Minibinder variants against a Lacal_2735 family protein

The target is a Lacal_2735 family protein from a Flavobacteriales bacterium.

Target sequence: MPAAAKPTRILSSGFVKMKLKAITNKAEKKRACEAYLKQMEEQREIQKKSRSSIEDTDDIIRFLRAEIKHLTS

Starting binder sequence: NRTRRLSRREIERLIRQLARDAAEFAMSDEPEPDPRLERELARAFGRYNARAVRRAGVTTDDDIQDLLFDEFLALVKRGGTPRGVLRRLEAA

Computed backbone of the complex, before any changes:
């Protein structure tokens, strides 16, 4: 793979959004959002330490927080 | 930024990125990795995405993602297995 390899622990916005979209149960989706939020906060720290861009990860975190709020109301 | 019109080159990059994400998603429940099958899926999703985006005429990040995510979920659900998804993509 001559292009840059994606680390196994770094998740993309598209992957997270597809995983969440596949969940129809509201309570299950909220739990998944909360789990992904914790994982994305860890991913953000890894990216900061390696001086990688955190913009995509911050966008995912904002999306997850909004989704949790929506699923709680 | 997510609502601005993307250039042709930006659309092509997004299509390829989403194709790789879709392939990873399609493989995500498999007990063992199969990188060759995942690459086949990514190529097939890439061709499918390009046709769908051209047909729909969508040009923004949000519209392209909205179009393709619903189609990805339907394809993965109906495919049953990663190879089933690949067969459906190749038949489309």
């Amino acid at each position: 793979m001559p292009a840059a390899a994606k680390p196994t622990r770094i998740l993309s916005s598209g992957f997270v959004k597809m995983k969440l979209k596949a969940i129809t149960n509201k309570a299950e989706k909220k739990r998944a959002c909360e789990a992904y939020l914790k994982q994305m906060e860890e991913q953000r720290e890894i990216q900061k330490k390696s001086r990688s861009s955190i913009e995509d990860t911050d966008d995912i975190i904002r999306f997850l927080r909004a989704e949790i709020k929506h699923l709680t109301s | 930024n997510r609502t601005r019109r993307l250039s042709r080159r930006e659309i092509e990059r997004l299509i390829r990125q989403l194709a790789r994400d879709a392939a990873e998603f399609a493989m995500s429940d498999e007990p063992e990795p199969d990188p060759r099958l995942e690459r086949e899926l990514a190529r097939a999703f890439g061709r499918y995405n390009a046709r769908a985006v051209r047909r729909a005429g969508v040009t923004t990040d949000d519209d392209i993602q909205d179009l393709l995510f619903d189609e990805f979920l339907a394809l993965v659900k109906r495919g049953g297995t990663p190879r089933g998804v690949l067969r459906r993509l190749e038949a489309a």

Every structure and binding outcome here is a computed prediction, not a measurement.

Trial 1. Q: In the starting binder, the first parent sequence, D21 hydrogen-bonds to target S12 and rests on G14, while L73 lies against target K21 and A22. How would you characterise the impact of D21Q/L73W on the bound state? A: The bound state is predicted to be destabilised, so the parent sequence stays. No reliable binding geometry emerges. Glutamine may fit poorly beside target S12, or tryptophan may be too bulky, but the two effects cannot be separated.

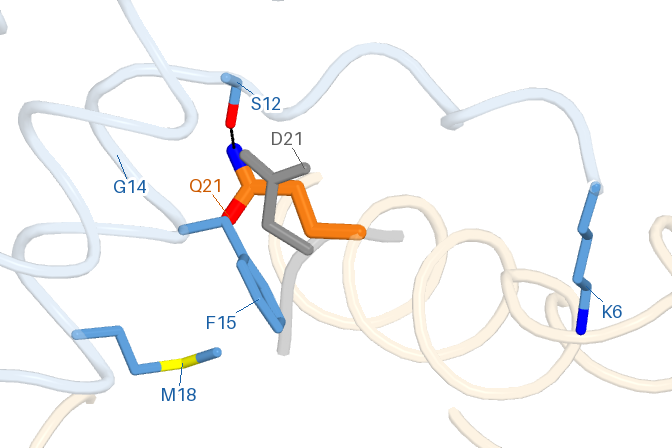
Binder edit D21Q near target S12, G14 and F15, with the old side chain gray, the new one orange and target residues blue. Each close-up shows one of several predicted models, with close polar atoms joined by dashes; the text follows the consensus of the predictions, so the two can differ.

Trial 2. Q: Binder L68, in helix 3, has no steady contact with the target. What does L68V do to the interaction? A: It loosens the predicted interaction and is dropped. The variant cannot be placed with confidence, and contacts do not explain the loss. A shorter, β-branched side chain may support the binder's own helix less well.

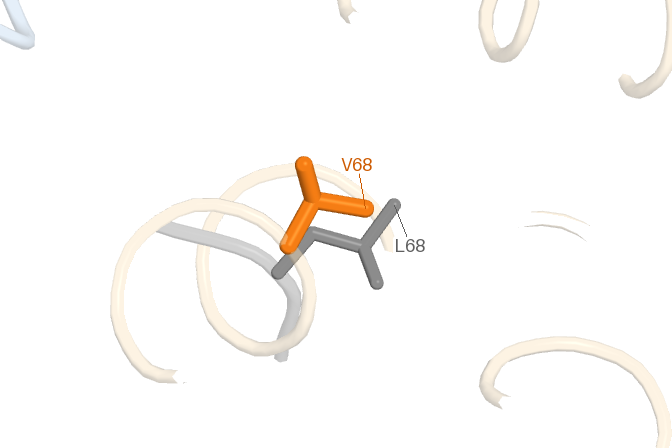
Binder edit L68V, with no target residue near enough to draw.

Trial 3. Q: Binder S28, in helix 1, touches target F15 and hydrogen-bonds to K19. Does S28E weaken or strengthen the association? A: It weakens it, by prediction, and is not kept. The modelled arrangement is uncertain. Although glutamate could in principle pair with lysine, this spot beside target F15 may have room only for a small polar group.

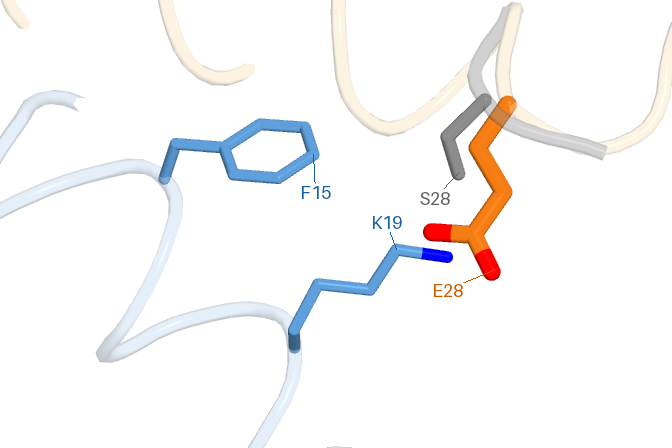
Binder edit S28E, laid onto the parent's pose, beside target F15 and K19.

Trial 4. Q: Binder D21 still meets target S12 and G14, and L73 meets target K21 and A22. Would the binder bind better or worse after D21L/L73F? A: Worse, according to the prediction, so neither edit is retained. No dependable pose is found. Leucine cannot supply aspartate's hydrogen bond, and phenylalanine may crowd the target helix; either or both could be responsible.

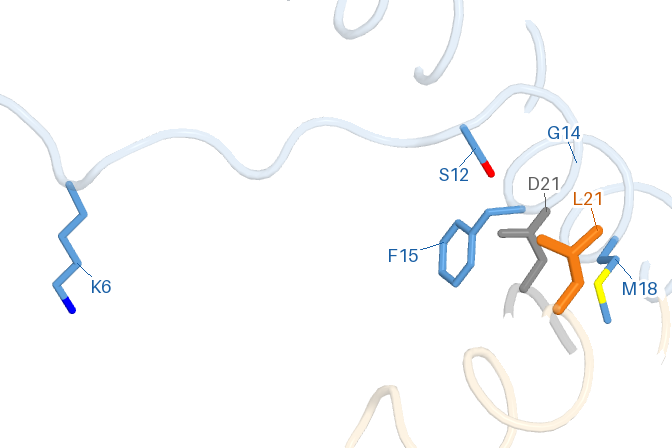
Binder edit D21L near target S12, G14, F15 and M18.

Trial 5. Q: Binder F72, in helix 3, presses against target M18. Is this a worse binder after F72A than the parent sequence is? A: No, it is predicted to bind better, and it becomes the parent sequence. A72 only grazes target M18, while binder F69 gains contact with target G14. Removing the ring may let the neighbouring surface settle more comfortably onto the target.

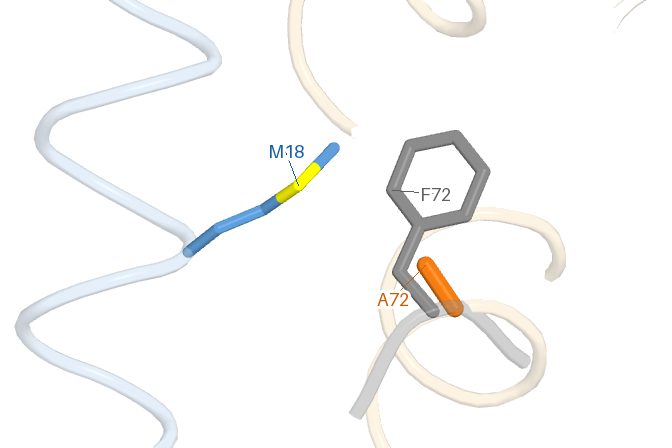
Binder edit F72A beside target M18.

Trial 6. Q: In helix 3, binder F69 now covers target G14, K17 and M18, and L73 touches target K21 and A22. Suppose F69V/L73V were present. Would this become a poorer binder? A: No, a far better one in the prediction, and both edits join F72A in the parent sequence. V69 sits against target K17, M18 and K21, and V73 against target M18, K21 and A22. Binder D21 adds contacts with target F15 and M18, and binder Q65 gains a hydrogen bond to target K17. Compact hydrophobic side chains plausibly allow a closer fit, though neither valine can be credited alone.

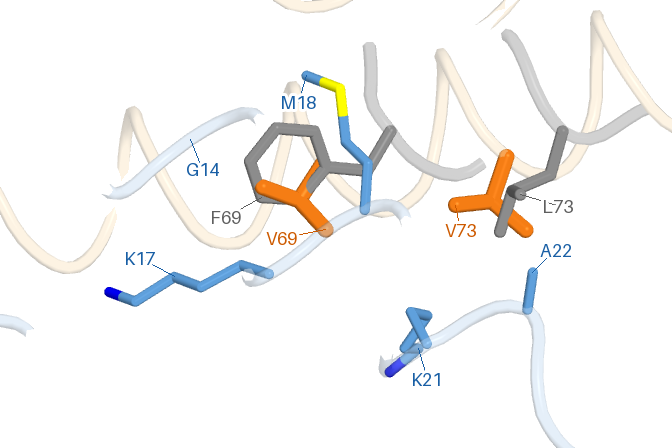
Binder edits F69V/L73V with target G14, K17, M18, K21 and A22.

Trial 7. Q: Binder A22, in helix 1, nestles against target M18. How would you characterise the impact of A22L on the bound state? A: The modelled bound state is greatly destabilised, so alanine stays. No convincing complex forms. Target M18 is already surrounded by binder side chains, which probably leaves too little space for leucine.

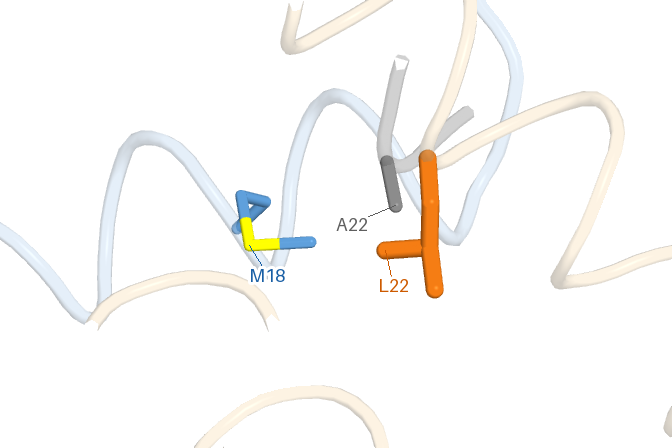
Binder edit A22L beside target M18.

Trial 8. Q: Binder R2, in a loop at the N-terminus, forms a salt bridge with target D59. What does R2H do to the interaction? A: Nothing notable; the predicted interaction holds, and the parent sequence keeps R2. H2 hydrogen-bonds to target D59 instead, suggesting that a full charge pair is unnecessary here.

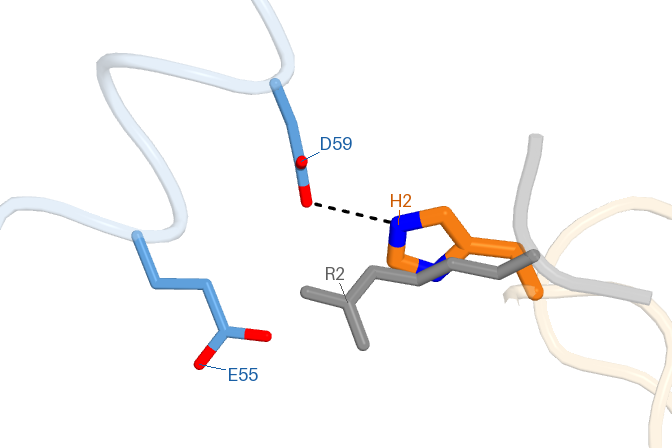
Binder edit R2H near target E55 and D59.

Trial 9. Q: Binder F25, in helix 1, spans target F15, M18, K19 and A22. Does F25I weaken or strengthen the association? A: It weakens the computed association and is set aside. I25 keeps the first three contacts but misses target A22. Binder S28 also loses its hold on target F15 and K19, and binder D29 loses its salt bridge to that lysine. The broad ring seems to help seat this whole stretch of the binder.

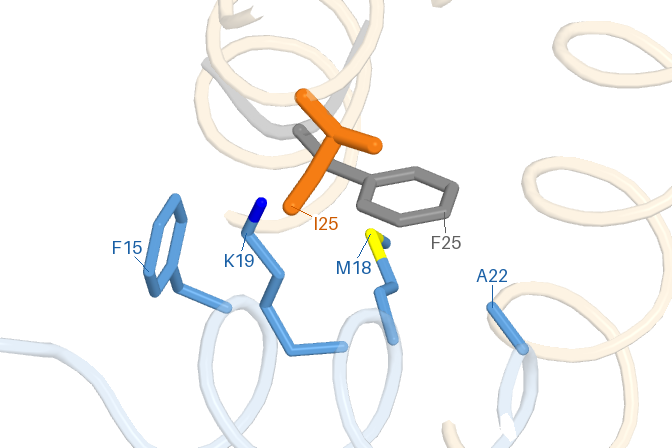
Binder edit F25I with target F15, M18, K19 and A22.

Trial 10. Q: In helix 1, binder D21 hydrogen-bonds to target S12 and touches G14, F15 and M18, while E24 forms a salt bridge with target R9 and leans on F15. Would the binder bind better or worse after D21L/E24R? A: Far worse, the prediction says, and the pair is discarded. The variant has no trustworthy pose. Leucine removes a hydrogen-bonding group and arginine could repel target R9, but their shares of the loss are unknown.

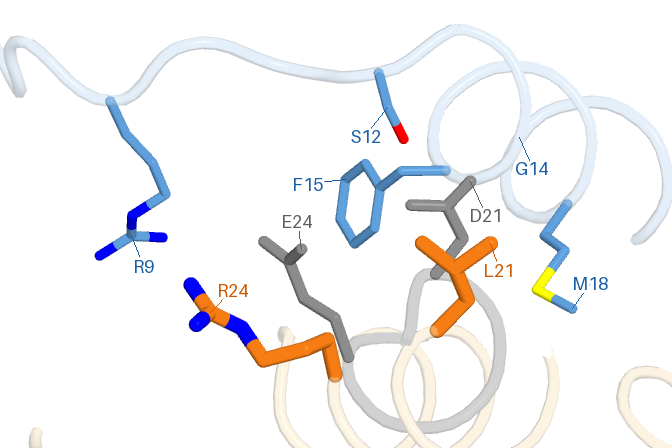
Binder edits D21L/E24R with target R9, S12, G14, F15 and M18.

Trial 11. Q: Binder E24 pairs with target R9 and lies against F15. Is this a worse binder after E24Q than the parent sequence is? A: No, it is expected to bind about the same, and the parent sequence is unchanged. Q24 gives up the salt bridge but stays on target F15, and binder K77 settles against target A22. The negative charge appears dispensable.

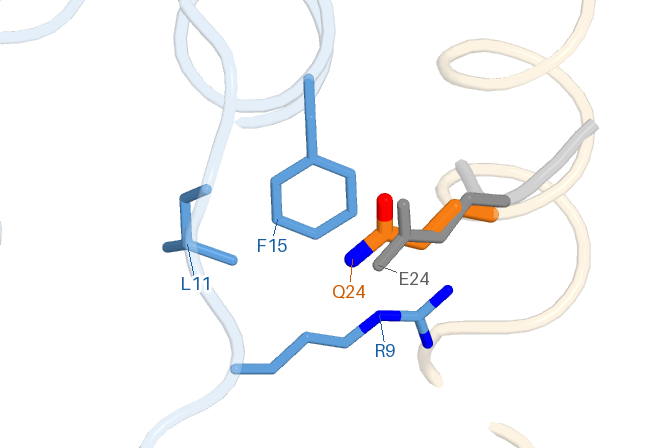
Binder edit E24Q near target R9, L11 and F15.

Trial 12. Q: Binder E24 contacts target R9 and F15, whereas E90, in helix 4, makes no lasting target contact. Suppose E24A/E90R were present. Would this become a poorer binder? A: No, it is predicted to be about as good as before, and the edits are not carried forward. A24 still touches target F15, and R90 stays off the interface. Unless the edits offset each other, this again suggests that the salt bridge to target R9 adds little.

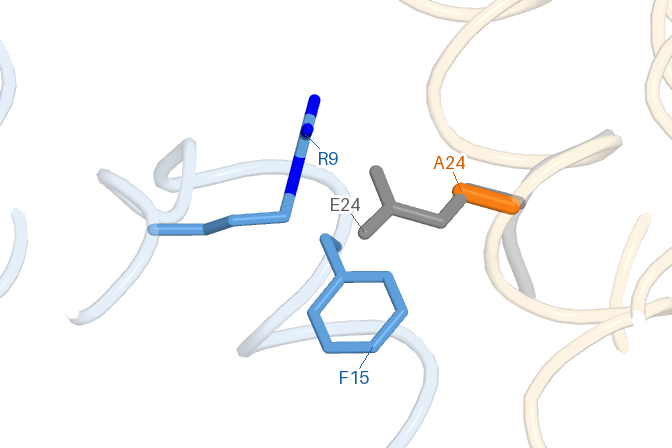
Binder edit E24A near target R9 and F15.

Trial 13. Q: Binder D21 hydrogen-bonds to target S12 while tucked against G14, F15 and M18. How would you characterise the impact of D21E on the bound state? A: The bound state is strongly destabilised in the model, so aspartate remains. The binder shifts position, and E21 finds no steady partner on the target. Since the charge is unchanged, the extra methylene is the likely problem in this close-fitting site.

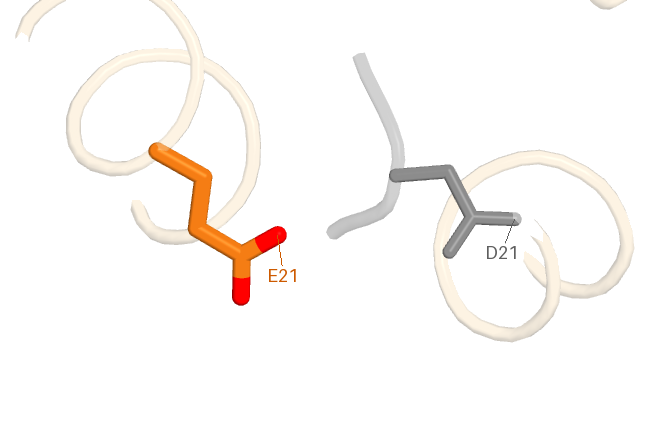
Binder edit D21E, with the old binder laid onto the new pose and no target residue near enough to draw.

Trial 14. Q: Binder D21 combines its polar link to target S12 with packing against G14, F15 and M18. What does D21M do to the interaction? A: It loosens the predicted interaction sharply and is rejected. No reliable placement emerges. Methionine might seem suited to target F15 and M18, but it is longer than aspartate and is unlikely to replace the hydrogen bond.

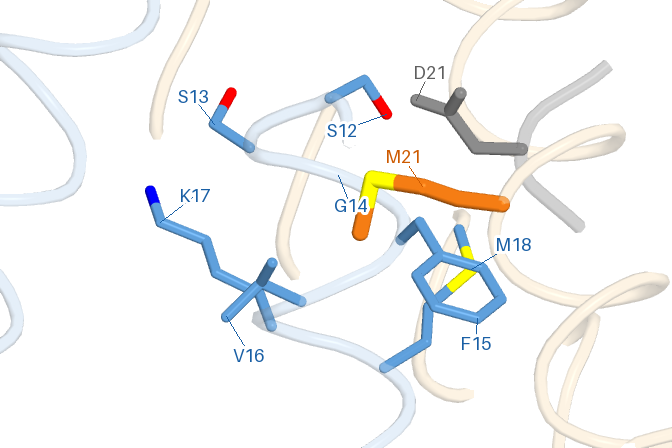
Binder edit D21M, laid onto the parent's pose, with target residues S12 through M18.

Trial 15. Q: Binder R2 reaches from its loop to form a salt bridge with target D59. Does R2A weaken or strengthen the association? A: It does neither in the prediction, and the parent sequence stands. A2 has no persistent target contact. Together with R2H, this suggests that the peripheral charge pair contributes little, perhaps because water competes for it.

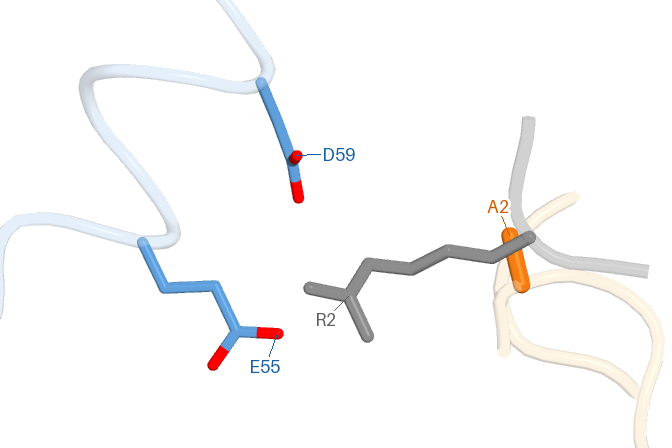
Binder edit R2A near target E55 and D59.

Trial 16. Q: Binder K77, in helix 3, only brushes target A22 and T24. Would the binder bind better or worse after K77I? A: Much worse, as modelled, so lysine is kept. The complex cannot be positioned with confidence, and such light contacts do not explain so large a loss. A β-branched hydrophobic residue may suit this part of the helix poorly.

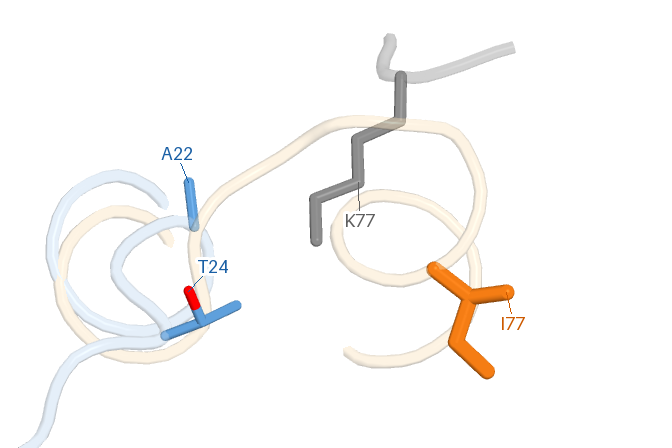
Binder edit K77I, laid onto the parent's pose, near target A22 and T24.

Trial 17. Q: Binder D61, in helix 3, has no consistent contact with the target. Is this a worse binder after D61Y than the parent sequence is? A: No, it is predicted to bind better, and the edit is kept. Y61 hydrogen-bonds to target D56. Tyrosine probably helps by reaching farther and offering a donor to the carboxylate, and it also removes a negative charge near an acidic patch.

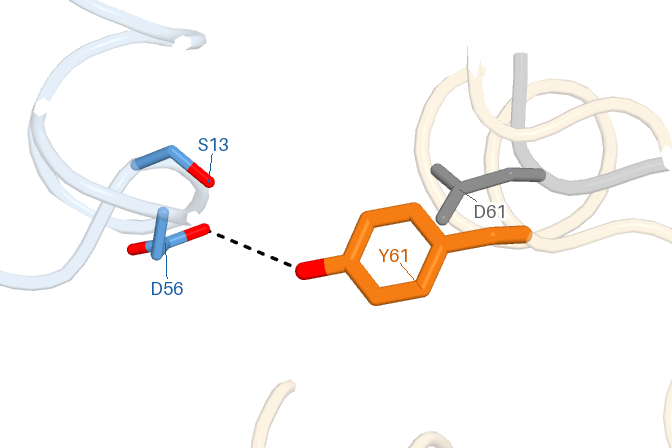
Binder edit D61Y near target S13 and D56.

The best design overall carries D61Y/F69V/F72A/L73V. Its interface is modelled with confidence, and it is predicted to bind far better than the starting binder.

Final binder sequence: NRTRRLSRREIERLIRQLARDAAEFAMSDEPEPDPRLERELARAFGRYNARAVRRAGVTTYDDIQDLLVDEAVALVKRGGTPRGVLRRLEAA

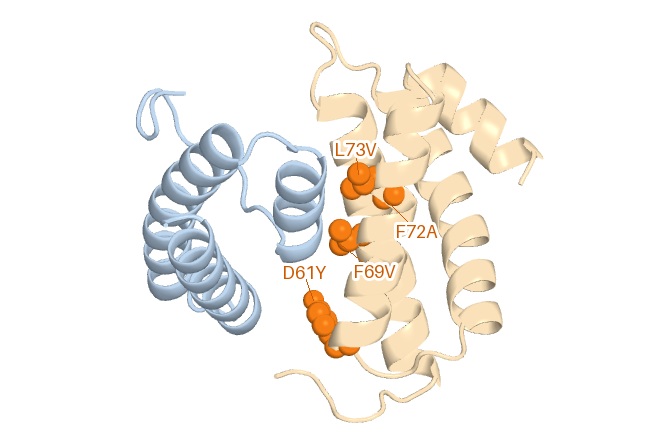
The whole final complex, with the target pale blue, the binder pale orange and side chains that differ from the start as orange spheres.

The predictions favor a binder whose helices 1 and 3 fit closely around target M18 and the helix that carries it. On binder helix 1, that means aspartate at 21 for target S12, a small alanine at 22 against target M18, and an aromatic ring at 25 across target F15, M18, K19 and A22. The small polar S28 and the acidic loop residue D29 both engage target K19.

On binder helix 3, they favor compact hydrophobic side chains: alanine at 72 and the valine pair at 69 and 73. Polar contacts border this patch, from binder Y61 to target D56, binder Q65 to target S13 and K17, and binder D70 to target K21. Binder D29, Q65 and D70 are never edited, so their importance is untested, while the salt bridges from binder positions 2 and 24 appear optional.

In the binder, the predictions argue against replacing D21, even with glutamate, enlarging A22 or S28, and trading F25 for isoleucine. They also favor keeping L68 and K77, despite little or no target contact. Aromatic residues at 73 deserve caution, although they appear only alongside edits to D21.